Researcher: The target is gluconate 5-dehydrogenase from Pseudomonadota, possibly one domain of it: MSALFDLTGKTALVTGSARGLGFAYAEGLAAAGARVILNDIRETLLAESVDALASKGYSAHGAAFDVTSEEAIEKAFAELDAQDIHVDILINNAGIQYRKPMVELELEKLAKSD

The starting antibody Fv is: VH: QVQLVESGGGSVQPGRSLRLSCEASGFTYDDLADHWVRQPPGKGLEWVSSILASVILTAYADSVKGRFTISRDNARNSLYLQMNSLRLEDTAFYYCAKTVRIDKSLPRIFIYWGQGTLVTVSS VL: QSVLTQPPSASGTPGQRVTISCSGSSSNIGSNKVYWYQQLPGTAPKLLIYRNNNRASGVPDRFSGSRSGTSASLAISGLRSEDEADYYCAASDNRNPGGHVFGTGTKVTVL

This is the structural model for those sequences.
């Protein structure tokens, strides 16, 4: 099975995504047409990763907030909502001890099960 | 009393730079975003730039991208607009505005505005 | 360089209802919440309506907002002389995430 999933018009947030597996998730979602918001507390690294995706013509943005803080997470979403930045897809890729339960998306399953 | 006060306006020649500041006082509400909005004399409002309060996500009007930079200093409760390569069409009153959350349990917001500072670009 | 289209003027006599249209596109009003601002002569704008139809604190209930499709409307019932001002709609635009577009502005005159 080789069906592509079209995410045009969707916004995705990937936590801990300035490098590694999180970045790979973000790039995959962007290639499917999503607007992606990368997240990392390391602002310089985050900016470099956003630029890497933007240079490929993807819609990429950065949000530097601490995903281990429930207060920081709630505040970040309130700020995004106030600016009409609605997150349709959440990939919780951050550290195990402090992150919310990971939400596995159907897209990830489809990409793996071909 | 909640107030926003802009400063840093003035008259400059094209190609020069100015830095606008906006100082917030009396705020006890939860900050969500900050904005710069300009208004040429006798004309309408034009959005210039926005930045989220704690999440570093910025946006710029096409007319200012690459020339203007918005930033915050949370320790000083200050908002800035660095304006480089100024053009005649940048002449306007510049307002800062702040989106706040009044009630965390309900999505009630308010947007405060400063009084504006005049930027004149002329040769 | 998106802009929301408003009539340049509207007028009414005291007590009348005045409506102001705001026309946009699918990338702004069609997808996002609409805000309305009042600007009295010689003053800074102030928030009137947020997120389509919510009155800001201190705004009389004779002001109301609505959104339908890619258009929005501000209604002023029971028009009063102090309502003479410029009115602007605004919305986020998905082509510039985190950004906004303003309407062209409507001058309301009380006859």
């Amino acid at each position: 099975m080789s069906a592509l999933f079209d995410l045009t018009g969707k916004t995705a947030l990937v936590t801990g995504s300035a490098r590694g597996l999180g970045f790979a998730y973000a790039e995959g979602l962007a290639a499917a047409g999503a607007r992606v918001i990368l997240n990392d507390i390391r602002e310089t690294l985050l900016a470099e990763s956003v630029d890497a995706l933007a240079s490929k013509g993807y819609s990429a943005h950065g949000a530097a907030f601490d995903v281990t803080s429930e207060e920081a997470i709630e505040k970040a979403f309130a700020e995004l909502d106030a600016q009409d930045i609605h997150v349709d897809i959440l990939i919780n890729n951050a550290g195990i001890q402090y992150r919310k339960p990971m939400v596995e998306l159907e897209l990830e399953k489809l990409a793996k099960s071909d | 009393q909640v107030q926003l006060v802009e400063s840093g306006g003035g008259s400059v020649q094209p190609g020069r730079s100015l830095r606008l500041s906006c100082e917030a006082s009396g705020f006890t509400y939860d900050d969500l975003a900050d904005h710069w909005v300009r208004q040429p004399p006798g004309k309408g409002l034009e959005w210039v730039s926005s930045i989220l309060a704690s999440v570093i996500l910025t946006a710029y009007a096409d007319s200012v991208k690459g020339r203007f930079t918005i930033s915050r200093d949370n320790a000083r409760n200050s908002l800035y607009l660095q304006m480089n390569s100024l053009r005649l069409e940048d002449t306007a009153f510049y307002y800062c505005a702040k989106t706040v959350r009044i009630d965390k349990s309900l999505p009630r917001i308010f947007i405060y505005w400063g009084q504006g500072t005049l930027v004149t670009v002329s040769s | 360089q998106s802009v929301l289209t408003q009539p340049p003027s509207a007028s009414g006599t005291p007590g009348q209802r005045v409506t102001i249209s705001c026309s946009g596109s699918s990338s702004n009003i069609g997808s996002n919440k609409v805000y309305w601002y009042q600007q009295l002569p010689g003053t800074a704008p102030k928030l009137l309506i947020y997120r389509n139809n919510n009155r800001a604190s201190g705004v009389p209930d004779r002001f109301s907002g609505s959104r339908s499709g890619t258009s929005a409307s501000l209604a002023i019932s029971g028009l009063r002389s102090e309502d003479e001002a410029d009115y602007y709609c605004a919305a986020s635009d998905n082509r510039n995430p985190g950004g906004h577009v303003f309407g062209t502005g409507t001058k309301v005159t009380v006859l």

How does it sit?

Modeller: All structures and binding effects here are a model's presumably reasonable guesses, not measurements. Numbering runs sequentially along each chain; binder residues carry VH or VL, and the rest are the target's. The VH loops cover the helix from E74 to Q83, with several hydrogen bonds to E79, while VL reaches R35, D81, Q83 and D84.

Researcher: What do VH L32→F and VL P97→L do in the first round?

Modeller: VH L32 lies against K75, A78, E79 and A82, and VL P97 against R35. The pair is predicted to boost binding and is kept. Phenylalanine retains the same neighbours, while the VL leucine adds I37, H61 and I85. That wider nonpolar contact may help, though neither substitution is isolated.

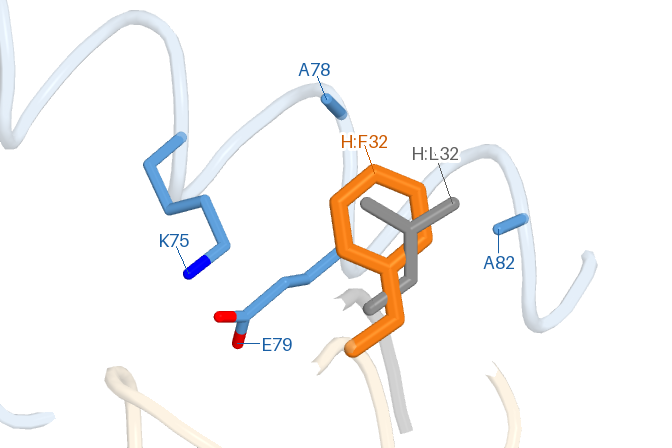
VH L32→F beside K75, A78, E79 and A82, with the old side chain gray, the new orange and target residues blue. These views use one predicted model apiece and draw its polar contacts as dashes; the text follows the consensus of the predictions, so the two can differ.

Researcher: Building on that, VH S54→E, VH V55→T and VL K33→Y?

Modeller: VH S54 hydrogen-bonds to E79. VH V55 touches A63, F65 and A76, its backbone bonding to A64 and E79, and VL K33 grazes D84. Predicted affinity is far lower. No reliable pose emerges to show why.

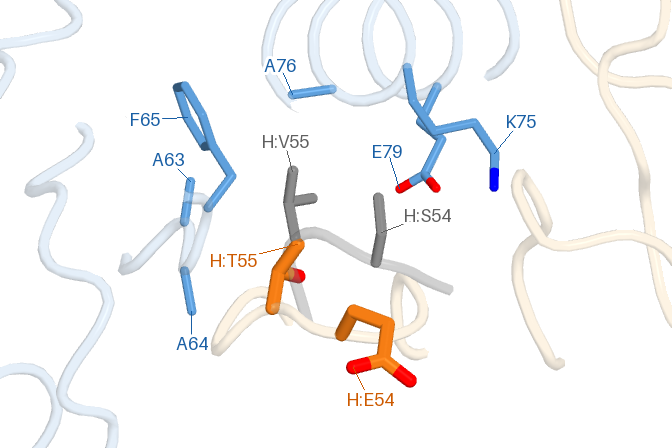
VH S54→E and V55→T near F65 and E79, overlaid on the earlier pose.

Researcher: And just VH V55→T with VL K33→Y?

Modeller: With the same valine and lysine replaced, the design is predicted to bind much more weakly than the best design so far. Its placement is again uncertain, but this loss does not require the glutamate.

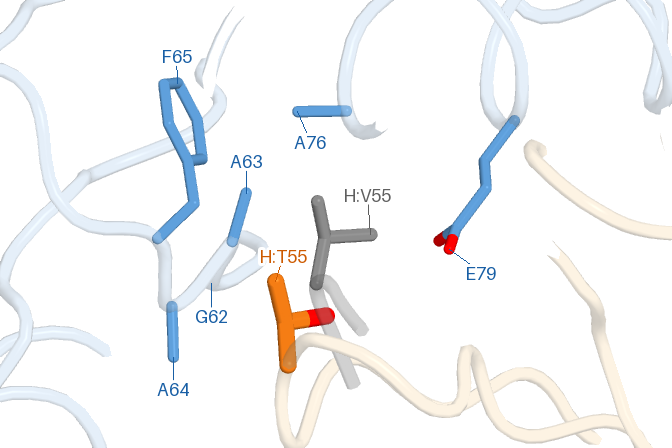
VH V55→T near A63, F65 and A76, overlaid on the earlier pose.

Researcher: What about VL S92→W and VL L97→Y?

Modeller: VL S92 hydrogen-bonds to D84 and the Q83 backbone; VL L97 covers R35, I37, H61 and I85. These substitutions are predicted to diminish binding sharply. Two large rings may crowd the site, though there is no dependable structure to check.

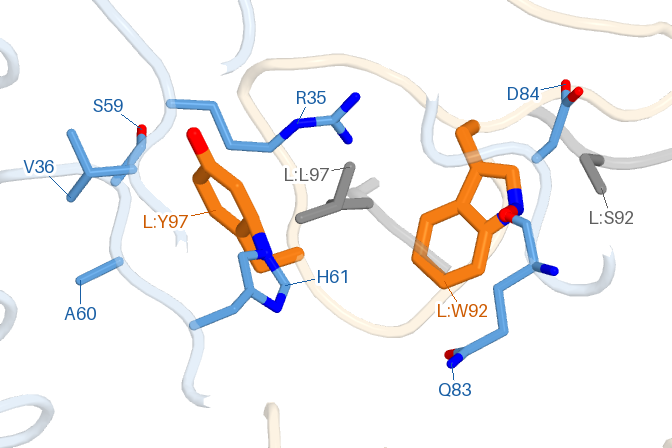
VL S92→W and L97→Y with R35, H61, Q83 and D84.

Researcher: VH S54→E, VL K33→Y and VL H100→Q?

Modeller: The serine bonds to E79, the lysine brushes D84, and the histidine bonds to Q83. Predicted affinity is much lower, with no settled pose. VL K33→Y now recurs in three losses, making it a suspect.

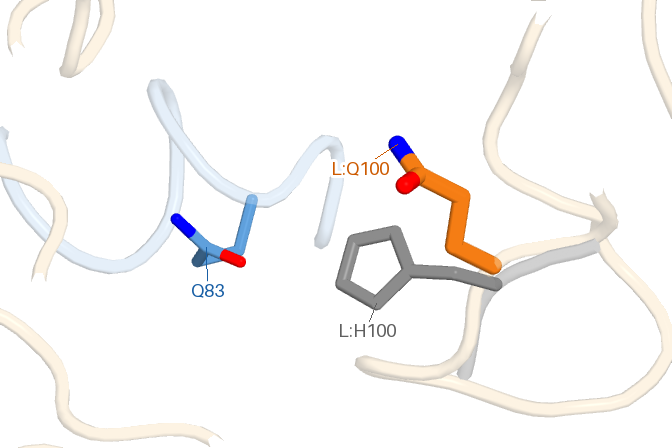
VL H100→Q near Q83, overlaid on the earlier pose.

Researcher: How do VH L57→E and VH R101→K fare?

Modeller: VH L57 rests on H61 and I85, and VH R101 forms a salt bridge with E74. The variant is predicted to bind far more weakly. Its pose is unresolved, but a carboxylate beside nonpolar I85 could be costly, and lysine offers fewer hydrogen bonds than arginine.

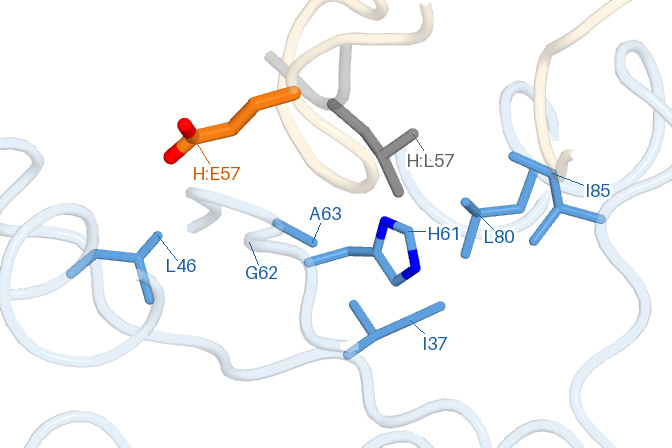
VH L57→E near H61 and I85, overlaid on the earlier pose.

Researcher: And VH F32→H with VL H100→T?

Modeller: VH F32 spans K75, A78, E79 and A82, while VL H100 bonds to Q83. Predicted affinity drops steeply. The new histidine misses K75, and threonine, perhaps too short, makes no lasting contact. VH D30 also loses K75 and VH R101 loses E74, suggesting a looser hold along the helix.

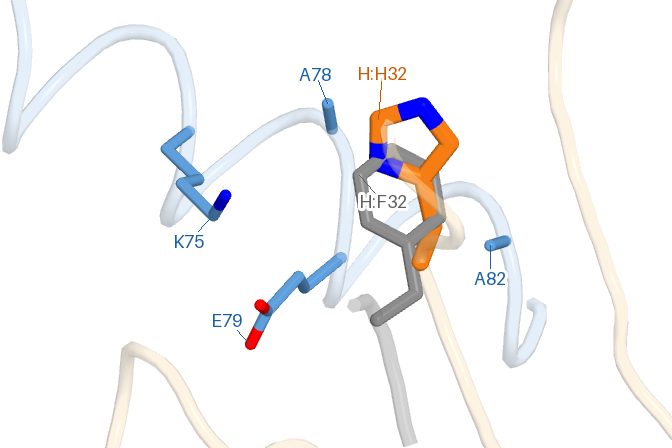
VH F32→H with K75, A78, E79 and A82.

Researcher: VH D31→G, VH T99→S and VL Y35→V?

Modeller: The VH D31 backbone bonds to K75; VH T99 and VL Y35 only skim Q83 and A82, respectively. This round is predicted to diminish binding greatly and gives no trustworthy pose. Those light contacts don't explain it, though the residues may support loop shape.

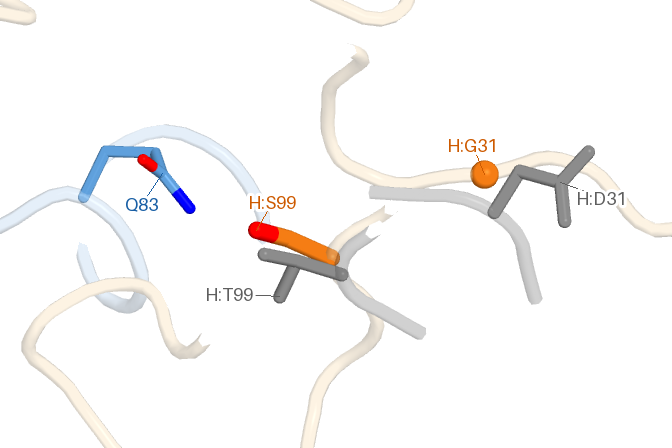
VH D31→G and T99→S with Q83, overlaid on the earlier pose.

Researcher: What follows from VH D30→N, S54→R and L57→P?

Modeller: The aspartate meets K75, the serine E79, and the leucine H61 and I85. Predicted affinity is far lower, and the placement is unclear. Removing negative charge and adding positive charge near K75 may be unfavorable, and proline may distort the loop.

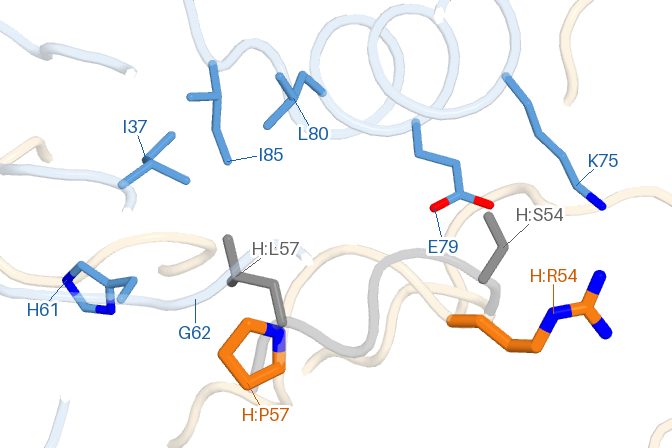
VH S54→R and L57→P with H61, K75, E79 and I85.

Researcher: VH R101→V with VL L97→F?

Modeller: The arginine pairs with E74, and the leucine covers the patch around I37. The design is predicted to bind much more weakly. Valine cannot form the salt bridge, phenylalanine misses I37, and the pose shifts. New contacts with L46 and L80 apparently don't compensate.

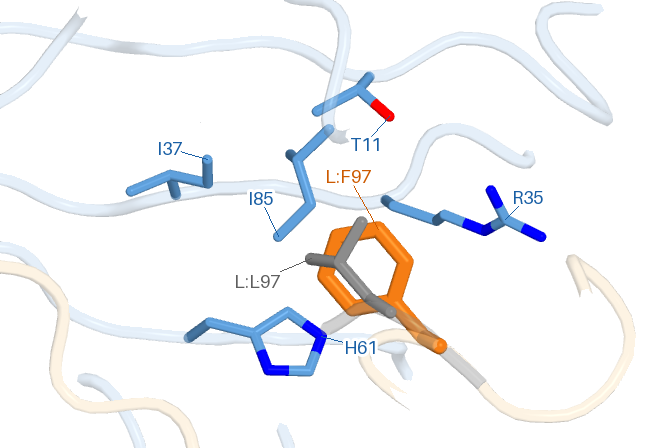
VL L97→F with R35, I37, H61 and I85.

Researcher: How about VH S54→D and VL S92→R?

Modeller: The VH serine bonds to E79, the VL serine to Q83 and D84. Replacing both is predicted to diminish binding severely. Without a firm pose, repulsion between aspartate and E79 or crowding by arginine remains conjecture.

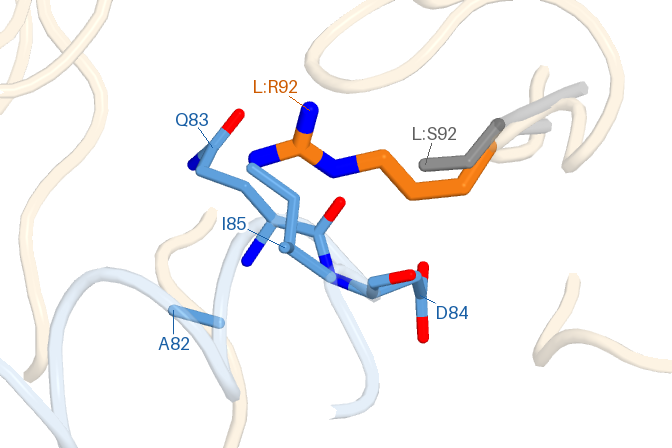
VL S92→R near Q83 and D84, overlaid on the earlier pose.

Researcher: And VH F32→L, S54→E and V55→T?

Modeller: The phenylalanine lies along the helix, the serine bonds to E79, and the valine sits against A63, F65 and A76. This design is predicted to bind more tightly and becomes the best design so far. Threonine keeps valine's contacts and adds a hydrogen bond to E79. Glutamate lies against K75, plausibly suiting its positive charge, and VH D30 regains its salt bridge there, while leucine gives up A82. The earlier losses with VH E54 or T55 all included VL Y33 and VH F32, so context seems to matter.

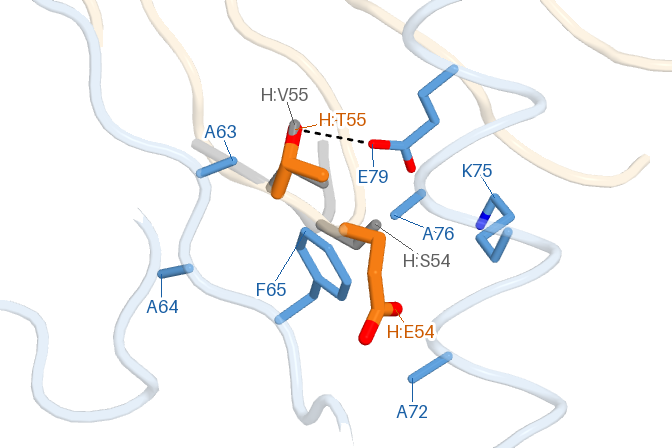
VH S54→E and V55→T with F65, K75, A76 and E79.

Researcher: From there, VH L57→H and VL S92→G?

Modeller: VH L57 touches I85, and VL S92 bonds to the Q83 backbone. Predicted affinity is much lower. Histidine contacts H61 instead, and glycine hardly reaches D84. Q83 gains a bond from the VL G98 backbone but loses those from VL S92 and VL H100, probably a poor trade.

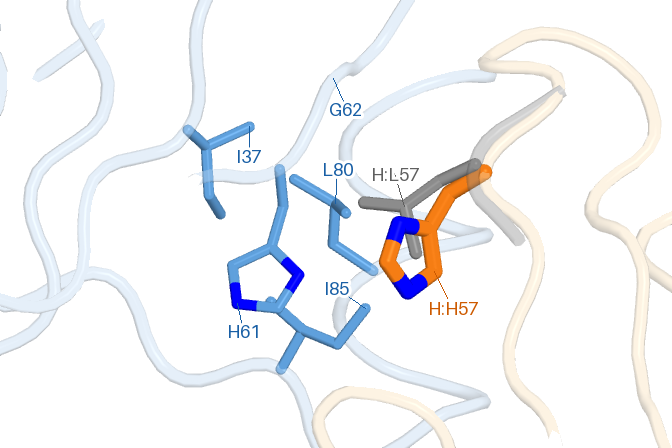
VH L57→H with I37, H61 and I85.

Researcher: VH L32→Y and E54→P?

Modeller: The leucine contacts K75, A78 and E79; the glutamate touches K75 and bonds to E79 through its backbone. The variant is predicted to bind far more weakly, with no clear pose. Proline lacks an amide hydrogen, so it may break that bond.

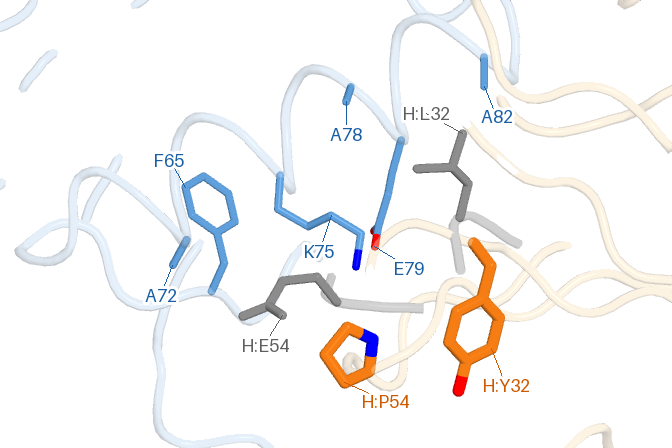
VH L32→Y and E54→P near K75 and E79, overlaid on the earlier pose.

Researcher: What about VH S50→H and VL G98→I?

Modeller: Both original residues graze Q83, and the glycine also brushes I85. The pair is predicted to diminish binding greatly. Histidine still scarcely meets Q83. Isoleucine settles against H61 and I85, but VL L97 loses I37, and VH D30 and VH L32 lose interactions with K75. Added bulk may displace existing contacts.

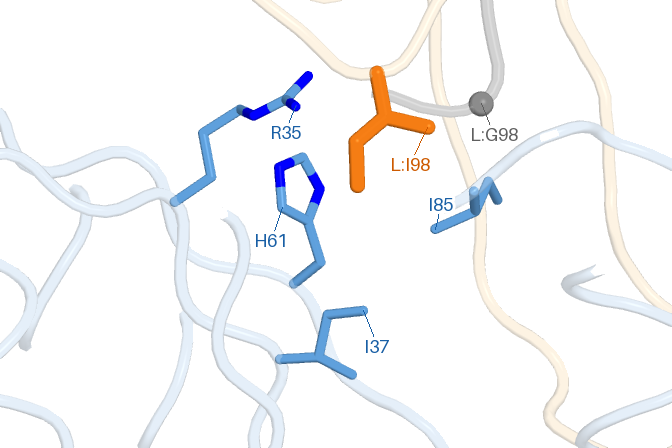
VL G98→I with I37, H61 and I85.

Researcher: VH L32→F with VH A33→E?

Modeller: The leucine rests on K75, A78 and E79, and the alanine just reaches Q83. Predicted affinity is far lower, with the pose undetermined. Phenylalanine is tolerated in an earlier design, so suspicion falls on the larger, charged glutamate.

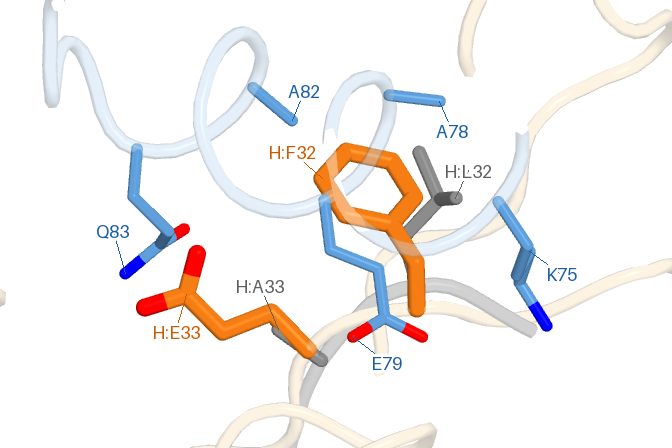
VH L32→F and A33→E near E79 and Q83, overlaid on the earlier pose.

Researcher: And VH F110→K with VL N32→G?

Modeller: VH F110 has no persistent target contact, and VL N32 leans on D84. Predicted affinity is higher, and both are kept. Neither new residue holds the target steadily. Elsewhere, VH S50 gains a bond to Q83, VH L52 regains L80, and VH L32 trades E79 for A82, while VL K33 and VL S92 lose hydrogen bonds. Any benefit seems indirect.

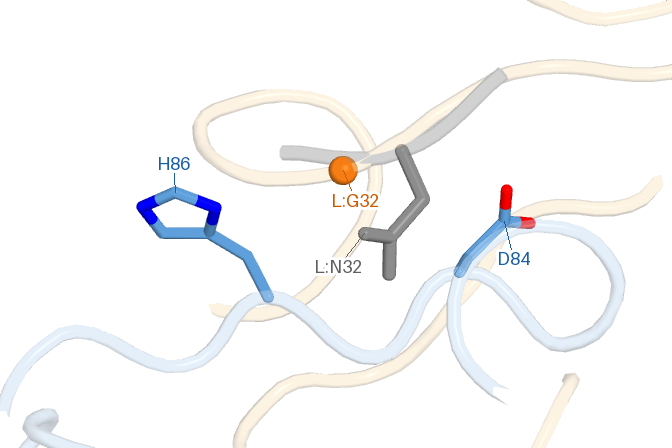
VL N32→G with D84 and H86.

Researcher: Which design is best overall?

Modeller: The one carrying VH S54→E, V55→T and F110→K with VL N32→G and P97→L. It is predicted to bind far more tightly than the start: VH: QVQLVESGGGSVQPGRSLRLSCEASGFTYDDLADHWVRQPPGKGLEWVSSILAETILTAYADSVKGRFTISRDNARNSLYLQMNSLRLEDTAFYYCAKTVRIDKSLPRIKIYWGQGTLVTVSS VL: QSVLTQPPSASGTPGQRVTISCSGSSSNIGSGKVYWYQQLPGTAPKLLIYRNNNRASGVPDRFSGSRSGTSASLAISGLRSEDEADYYCAASDNRNLGGHVFGTGTKVTVL

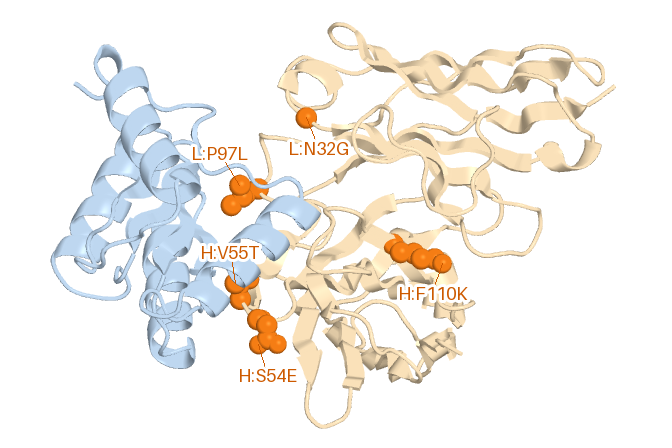
The final complex, with the target pale blue, the binder pale orange and side chains that differ from the start as orange spheres.

Researcher: What does this target want from a binder?

Modeller: The predictions favor backbone hydrogen bonds from VH 53 through 55 to E79, with glutamate at VH 54 beside K75 and threonine at VH 55 both packing and bonding. Complementary charges line the helix: VH D30 with K75, VH R101 with E74, and VL R51 with D81. Leucine suits VH 32 and VH 52 on the helix, and VH 57 and VL 97 on the patch of I37, H61 and I85. Q83 and D84 take polar partners such as VH S50, VL Y35 and VL H100.

The predictions disfavor combinations with bulky residues at VL 92 or 98, aromatics at VL 33 or 97, proline at VH 54 or 57, or glutamate at VH 33 or 57. Since every round changes several residues, each individual preference remains an inference.